# Editing a nanobody against a DNA-binding protein from Bacillota

The target is a DNA-binding protein from Bacillota, or possibly one domain of it.

Target sequence: MNTFHVRKTGDVILLHLGKGDDMLQCLNQAITEHKIKNGAVVSMIGTLDKARYHMIQTTEEDPTNGFYTVEGPIEVAAGQGLIIDGEPHIHICMATPETSYLGHLEEGCRVLYLAEIAIEKYSDEELTRKRDKFGIATLSWK

Starting nanobody, numbered sequentially rather than by an antibody scheme: QVQLVESGGGLVQAGGSLRLSCAASGSTSSINRMGWYRQAPGKQRELVAAIMYSGRTNYADSVKGRFTLSRDNAKNTVYLQMNSLKPEDTAVYYCNVESYTIYWGQGTQVTVSS

Modelled complex:
Amino acid sequence: MNTFHVRKTGDVILLHLGKGDDMLQCLNQAITEHKIKNGAVVSMIGTLDKARYHMIQTTEEDPTNGFYTVEGPIEVAAGQGLIIDGEPHIHICMATPETSYLGHLEEGCRVLYLAEIAIEKYSDEELTRKRDKFGIATLSWK
Amino acid sequence: QVQLVESGGGLVQAGGSLRLSCAASGSTSSINRMGWYRQAPGKQRELVAAIMYSGRTNYADSVKGRFTLSRDNAKNTVYLQMNSLKPEDTAVYYCNVESYTIYWGQGTQVTVSS
Repeated sequence: MNTFHVRKTGDVILLHLGKGDDMLQCLNQAITEHKIKNGAVVSMIGTLDKARYHMIQTTEEDPTNGFYTVEGPIEVAAGQGLIIDGEPHIHICMATPETSYLGHLEEGCRVLYLAEIAIEKYSDEELTRKRDKFGIATLSWK
Repeated sequence: QVQLVESGGGLVQAGGSLRLSCAASGSTSSINRMGWYRQAPGKQRELVAAIMYSGRTNYADSVKGRFTLSRDNAKNTVYLQMNSLKPEDTAVYYCNVESYTIYWGQGTQVTVSS
């Protein structure tokens, strides 16, 4: 277990996404526009007509992911994760009228009516992610 | 964000060889799986070969023994050596990487003539 001390800048960036916007693409655009190196997505809600996500497929040391598409009316009930070195790593909780889906946010989540995201910006400490021998990217100092 | 640059496609006679490359740039520190898919006209896109950061590989049955995938983790580049090419290998070949999200290249045409 390792810990990393960062400071909170007090800045909060609110995103409004409209019909047809891609959630992850818009998040990446906002990260670039607001020069966010380190931060957290602290709220993510909205509606989608199409979603894509992945999830782990194994408990083996060398990981494997499965990638999935959901179409239809989708509520985004929650989304959260860290932005490190400008890269978002976000998990999302979603539901259709029939069932729910949870996993890692992918490109291809198309907004139906609206979506809203809140980002807390942290100080620009020299954080990154470095890969272990199985390629799992872990939080590290640069 | 990851940018992918593909190269090495083209026209080749049956029995010949081609080498495809795909270099990843940008936020590459979390890339684990790299590989190639292909799509022939009127067919679904199919996996050709994939390689994990660890070096573990997976090949489609139709290419085993003819195609070899390798990667250079320091350069974030994957290479597909395609030998003993057949007309049925004709397709657009797409580079694919898995990071925090999945990325696709624009595709490179491989055409194998009889």

Every structure and every effect on binding described here is a computational prediction, not a measurement.

## The CDR1 and CDR2 loops

Trial 1. If Tyr53Phe/Ser54Glu is engineered into the starting binder, the target is predicted to find it a looser partner. In the binder's CDR2, Tyr53 rests against the target's Arg131, Phe134 and Gly135, while Ser54 hydrogen-bonds to the target's Asp62 and lies against Phe134. The variant has no reliably modelled complex, so its contacts are unknown. A glutamate beside Asp62 could replace a hydrogen bond with charge repulsion, but the loss of the tyrosine hydroxyl may also matter. The starting design remains the running best.

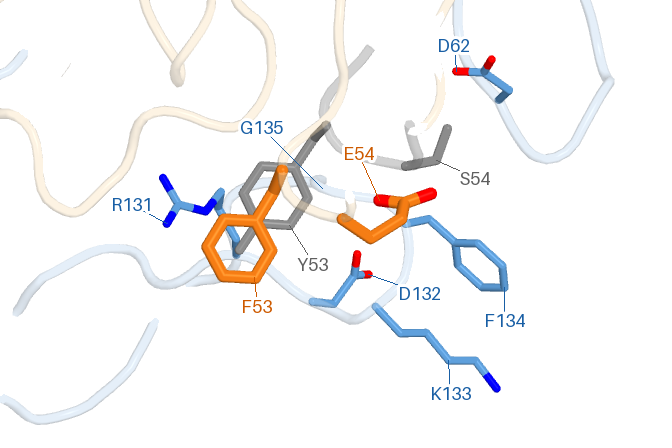
Tyr53Phe/Ser54Glu near the target's Asp62, Arg131, Phe134 and Gly135, with old side chains in gray, new ones in orange and target residues in blue. The close-ups each come from a single predicted structure, whose polar contacts are dashed; the text follows the consensus of the predictions, so the two can differ.

Trial 2. Ile31Tyr may render the binder less potent at binding the target than the running best, according to the prediction. Ile31, in CDR1, hydrogen-bonds through its backbone to the target's Arg131. Tyrosine has the same backbone atoms, so that contact alone does not explain the result, and the variant cannot be placed with confidence. The larger ring may disturb the shape of the loop.

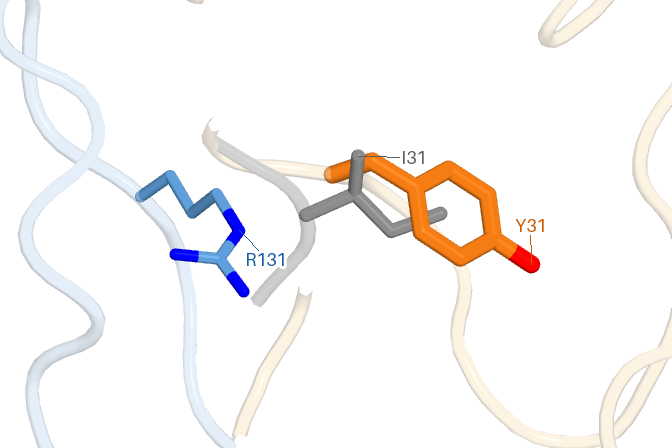
Ile31Tyr beside the target's Arg131.

Trial 3. All told, the Ser27Asn/Tyr100Ser variant is predicted to bind the target more weakly. Ser27, in CDR1, sits against the target's Glu87 and hydrogen-bonds to it. Tyr100, in CDR3, lies against the target's Glu87, His89, His104 and Arg129, with a hydrogen bond to Arg129 and another from its backbone to His104. No dependable binding arrangement emerges for the variant. Serine is probably too small to cover the surface that tyrosine does, although Asn27 could also contribute to the loss.

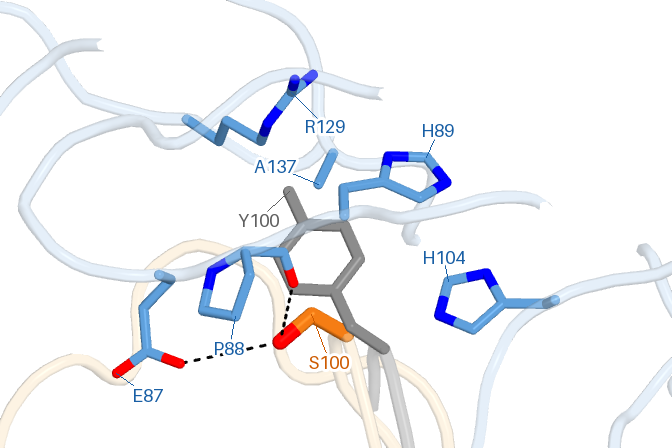
Tyr100Ser among the target's Glu87, His89, His104 and Arg129.

Trial 4. With Tyr53Val, the computed affinity of the binder for the target falls. The variant's position on the target is uncertain, but this single edit shows that the predictions are sensitive to binder position 53. A short, branched valine probably cannot reproduce the broad contact that the ring makes with the target's Arg131, Phe134 and Gly135.

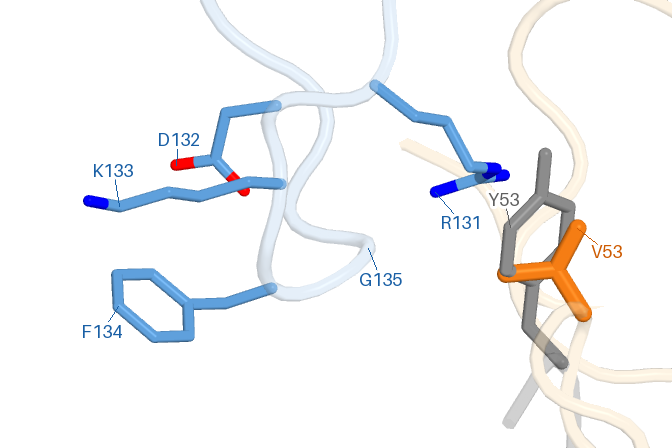
Tyr53Val beside the target's stretch from Arg131 to Gly135.

## CDR3 and the neighboring CDR1 contacts

Trial 5. Set against the running best, Ser99Gln/Thr101Asn comes out worse in predicted binding. In CDR3, Ser99 only grazes the target's His54. Thr101 does more, resting on the target's Leu24 and hydrogen-bonding to Glu106 and the backbone of Glu107. The variant yields no trustworthy complex. Asparagine lacks the methyl group that suits threonine to a leucine neighbor, and glutamine needs more room than serine, so either edit could be responsible.

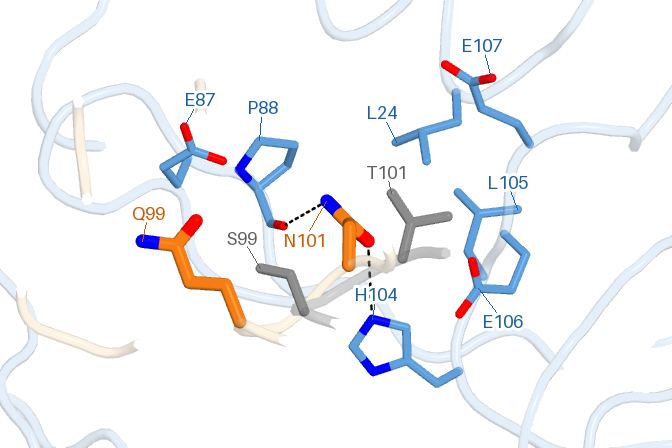
Ser99Gln/Thr101Asn near the target's Leu24, His104, Glu106 and Glu107.

Trial 6. The Tyr100Phe/Thr101Ser variant is assessed next, and its modelled binding is weaker than that of the running best. Each edit removes one small group: the hydroxyl from the ring that faces the target's Arg129, and the methyl from the residue that faces the target's Leu24. Conservative as they look, together they leave the binder without a convincing placement. This pair alone cannot show which group matters.

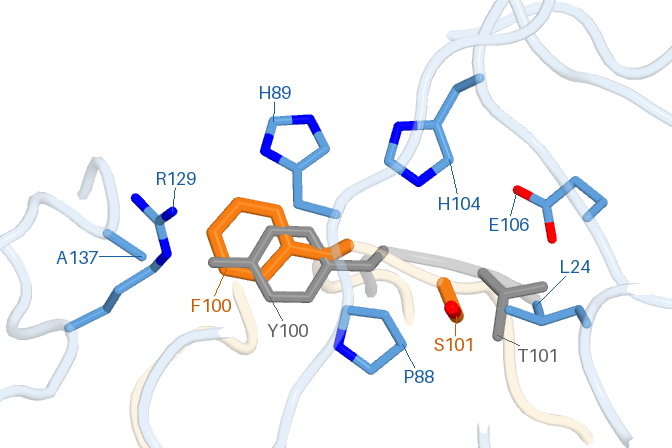
Tyr100Phe/Thr101Ser near the target's Leu24, His89, His104, Glu106 and Arg129.

Trial 7. If Ser30Thr/Tyr100Phe is engineered into the binder, the target is expected to find it an essentially unchanged partner. Ser30, in CDR1, merely brushes the target's Arg131 and Ala137, whereas Thr30 settles against Arg129 and Ala137. Phe100 keeps the contacts with the target's His89, His104 and Arg129, including the backbone hydrogen bond to His104. It gives up the Glu87 contact and the hydrogen bond to Arg129.

Elsewhere, the binder's Thr101 gains packing against the target's Glu106, while its Tyr53 loses contact with Phe134. Hydrogen bonds from the binder's Arg56 to the target's Asp62 backbone and from its Asn76 to Arg131 also disappear. The hydroxyl of Tyr100 appears dispensable here, which casts suspicion on Thr101Ser in trial 6. Neither edit is carried forward.

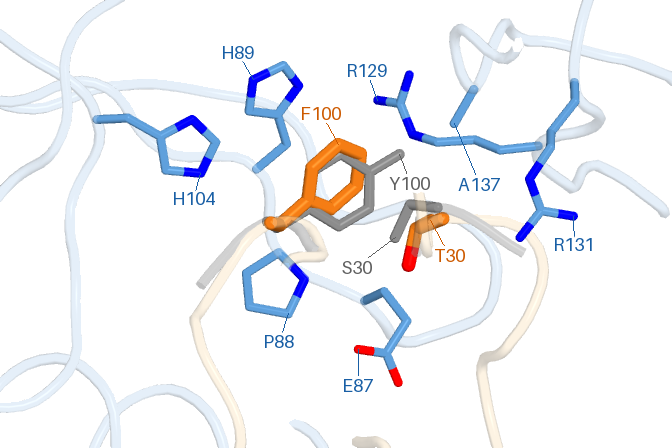
Ser30Thr/Tyr100Phe near the target's His89, His104, Arg129, Arg131 and Ala137.

Trial 8. Ser27Phe may render the binder, relative to the running best, less potent in predicted binding. Phenylalanine cannot supply the serine's side-chain hydrogen bond to the target's Glu87, and it brings a bulky nonpolar ring to a carboxylate. That mismatch is a plausible cause, though no reliable complex is available to confirm it. Both variants that replace the binder's Ser27 with something larger have fared worse.

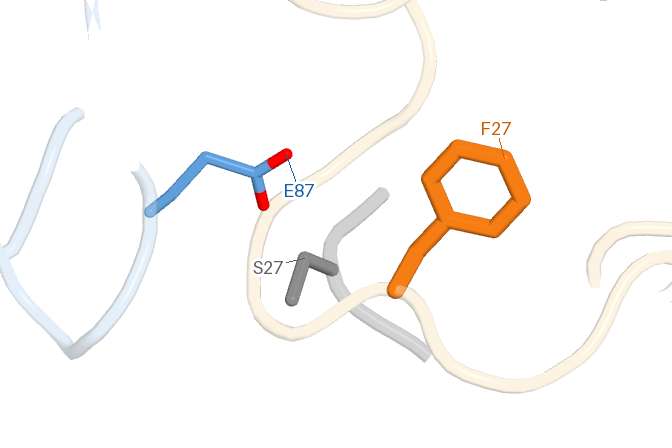
Ser27Phe beside the target's Glu87.

## The surface around the target's Asp62 and Phe67

Trial 9. All told, the Met52Arg/Ile102Glu variant is computed to bind the target more strongly. The binder's Met52, in CDR2, makes only glancing contact with the target's Asp62 and Pro63. Arginine in its place lies against Asp62, forms a salt bridge with it and hydrogen-bonds to the backbone of Pro63. In CDR3, Glu102 preserves what Ile102 provides, namely packing against the target's Phe67 and a backbone hydrogen bond to Glu106. It also adds a salt bridge to the target's own Arg52, a different residue from the binder's new arginine.

Around these edits, the binder's Arg56 gains a salt bridge to the target's Glu60, and its Thr101 trades a hydrogen bond to Glu106 for packing. The binder's Tyr53 loses the Phe134 contact, and its Asn76 loses the bond to Arg131. Each edit puts a charge opposite a complementary one, which probably explains the gain, though the credit cannot be divided. Both are carried forward in the new running best.

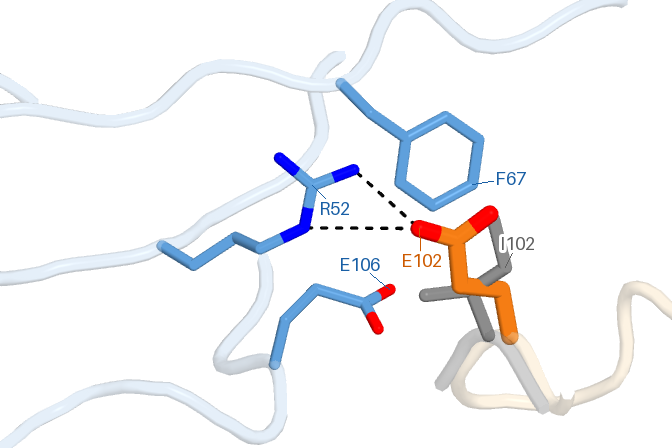
Ile102Glu beside the target's Arg52, Phe67 and Glu106.

Trial 10. With Arg52Met/Glu102Ala, the predicted affinity of the binder for the target falls sharply. Neither methionine nor alanine can form a salt bridge, so the charge pairings with the target's Asp62 and Arg52 are both removed. Alanine also offers little surface to the target's Phe67. No credible complex is found, and the result is consistent with at least one of these charged side chains being important.

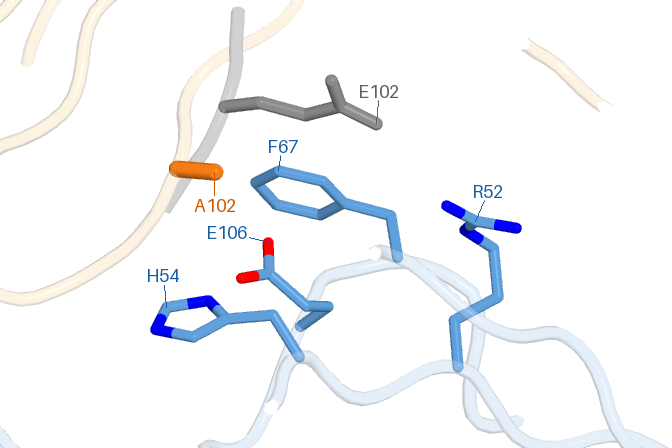
Glu102Ala near the target's Arg52, His54, Phe67 and Glu106.

## The loops facing the target's Leu24, Arg129 and Arg131

Trial 11. Compared with the running best, Tyr53Val/Tyr100Gly is far worse in modelled binding. At this stage the binder's Tyr53 lies against the target's Arg131 and Gly135, and its Tyr100 against His89, His104 and Arg129. The variant loses both rings and has no well-defined placement. Glycine may also loosen the backbone that hydrogen-bonds to the target's His104. Because Tyr53Val was unfavorable by itself in trial 4, the loss cannot be assigned to glycine alone.

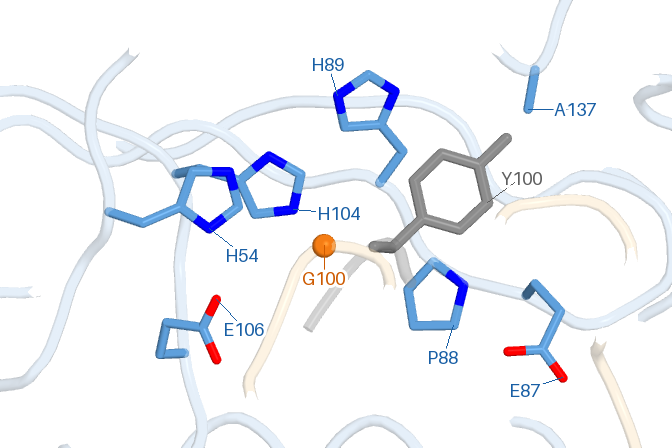
Tyr100Gly, with the variant laid onto the earlier design's pose, near the target's His54, Glu87, His89 and His104.

Trial 12. For the Thr101Ser variant, predicted binding is weaker than that of the running best. Thr101 sits snugly against the target's Leu24 and Glu106, whereas Ser101 only skims Leu24, His104, Leu105 and Glu106. The salt bridge between the binder's Arg56 and the target's Glu60 is also lost. Serine retains the hydroxyl, so the threonine methyl appears to provide the close fit. That reading also agrees with the asparagine and serine variants of trials 5 and 6.

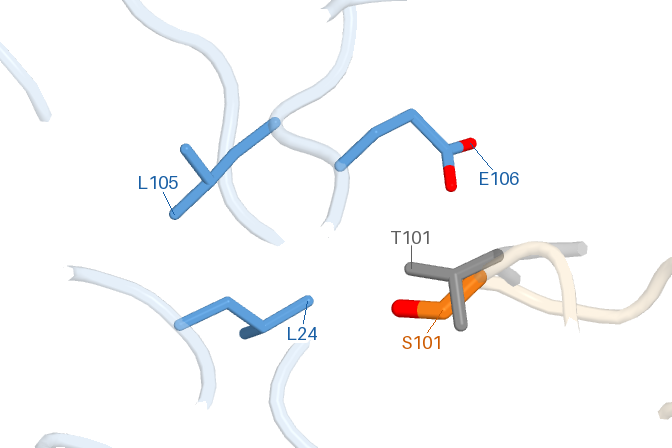
Thr101Ser beside the target's Leu24, Leu105 and Glu106.

Trial 13. If Ser29Arg/Thr101Ser is engineered into the binder, the prediction is that the target will find it a looser partner. In the running best, Ser29 of CDR1 hydrogen-bonds to the backbone of the target's Arg129 and, through its own backbone, to Arg131. Another arginine here could bring crowding and repulsion, but the modelled complex is too uncertain to show this. Thr101Ser is already unfavorable alone, so the effect of Arg29 remains unresolved.

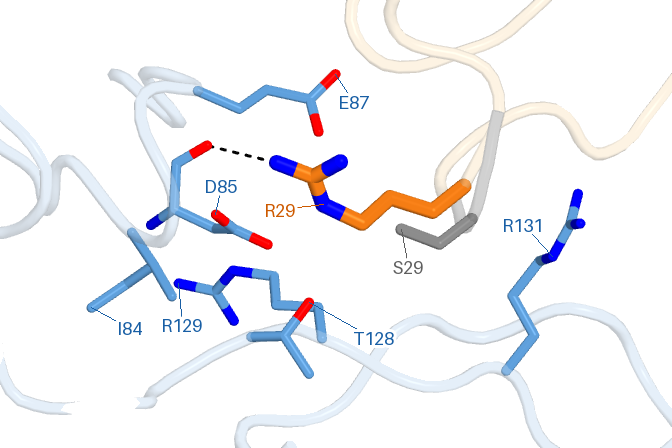
Ser29Arg near the target's Asp85, Glu87, Arg129 and Arg131.

Trial 14. Ser30Thr may leave the binder about as potent at binding the target as the running best, by the computed comparison. As in trial 7, a light touch on the target's Arg131 and Ala137 becomes firmer contact with Arg129 and Ala137. The extra methyl fits, but an added contact need not improve predicted binding. The binder keeps Ser30.

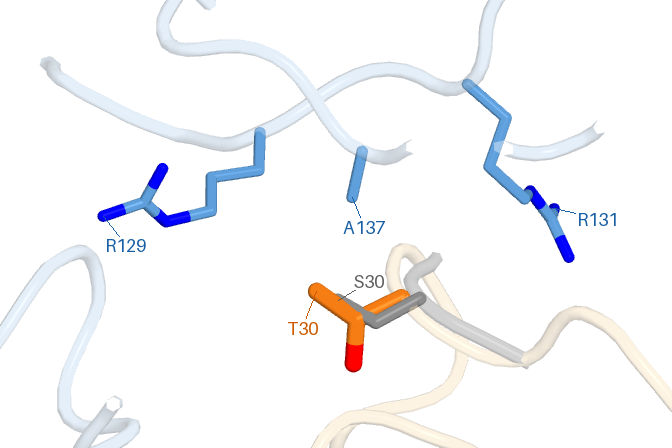
Ser30Thr beside the target's Arg129, Arg131 and Ala137.

## CDR3 along the target's Phe67 and His104

Trial 15. All told, the Glu102Ile variant is predicted to bind the target far more weakly. This edit restores the original isoleucine while leaving the binder's Arg52 in place, and the complex can no longer be modelled with confidence. In the starting design, isoleucine makes both the contact with the target's Phe67 and the backbone bond to Glu106. The likely deficit is therefore the salt bridge to the target's Arg52. The binder's arginine does not sustain the gain of trial 9 by itself, and whether Glu102 would do so alone is untested.

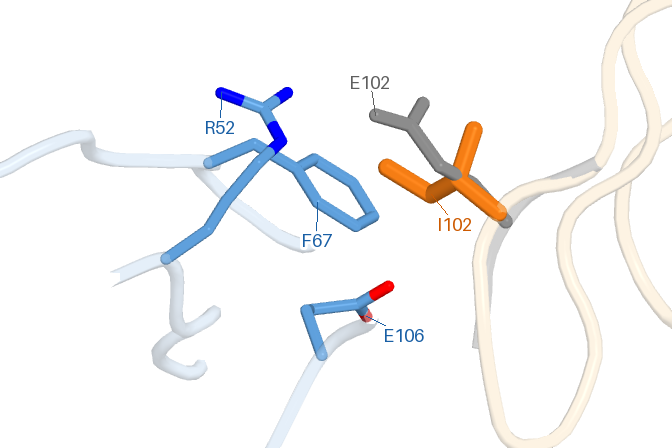
Glu102Ile, with the variant laid onto the earlier design's pose, near the target's Arg52, Phe67 and Glu106.

Trial 16. With Tyr100Leu, the predicted affinity of the binder for the target rises greatly. Leu100 keeps the backbone hydrogen bond to the target's His104 and the packing against Arg129. It gives up the tyrosine's packing against His89 and His104 and its hydrogen bond to Arg129. Elsewhere, the binder's Asn32 gains a hydrogen bond to the backbone of the target's Gly135, and its Arg56 loses the salt bridge to Glu60.

These contacts do not readily explain so large a gain. One possibility is that a medium-sized nonpolar side chain lets the loops seat better than a ring does, while still covering surface that serine or glycine would leave bare. The edit is carried forward.

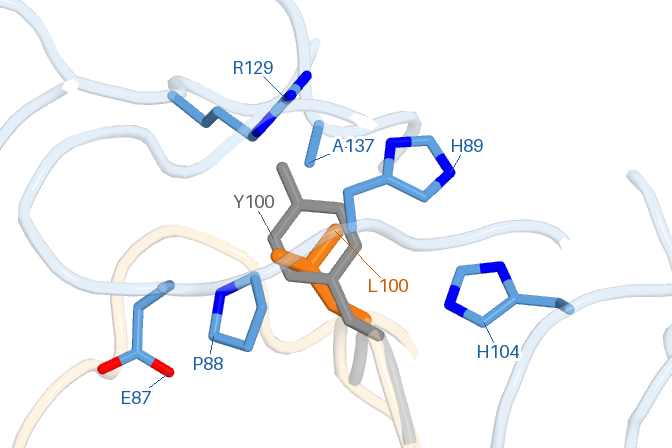
Tyr100Leu among the target's Glu87, His89, His104 and Arg129.

## What this target wants from a binder

The best design overall is Met52Arg/Tyr100Leu/Ile102Glu. Its predicted binding is far better than that of the starting design, although the modelled interface is only moderately confident.

Final sequence: QVQLVESGGGLVQAGGSLRLSCAASGSTSSINRMGWYRQAPGKQRELVAAIRYSGRTNYADSVKGRFTLSRDNAKNTVYLQMNSLKPEDTAVYYCNVESLTEYWGQGTQVTVSS

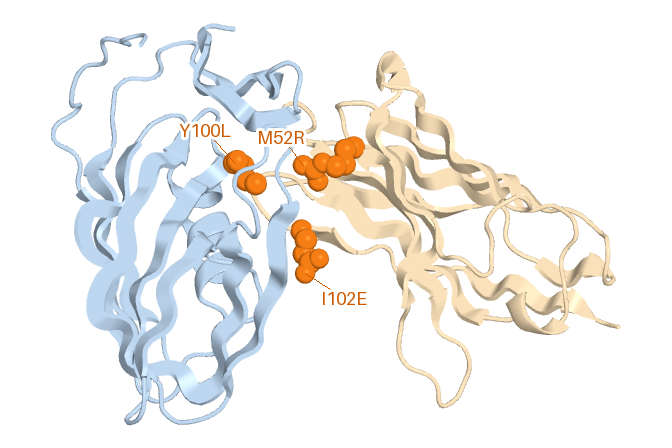
The whole final complex, with the target in pale blue, the binder in pale orange and the side chains that differ from the start as orange spheres.

In CDR3, the predictions favor leucine at position 100 against the target's Arg129, threonine at 101 against Leu24 and Glu106, and glutamate at 102 paired with the target's Arg52. Each preference is supported by a single edit. The backbone at positions 100 and 102 hydrogen-bonds to the target's His104 and Glu106, and the binder's Glu98 joins Glu102 against Phe67.

In CDR2, they favor hydrogen-bond donors and positive charge around the target's Asp62, supplied by the binder's Arg52, Ser54 and Arg56, although none of these is tested alone. They also favor tyrosine over valine at position 53, against the target's Arg131 and Gly135. In CDR1, they favor a small polar Ser27 at the target's Glu87, and keeping the binder's Ser29, Ile31 and Asn32, which hydrogen-bond along the target's stretch from Arg129 to Gly135. Position 30 accepts serine or threonine.

The predictions argue against aromatic bulk at binder positions 27 and 31, trimming Thr101 to serine, and removing the charge at 102. With less certainty, because the evidence comes from paired edits, they disfavor an acid at 54, arginine at 29 and very small residues at 100. Like charges remain close in the final model, with the binder's Arg71 near the target's Arg131 and its Glu102 near the target's Glu106, so any new charge should be weighed against all of its neighbors.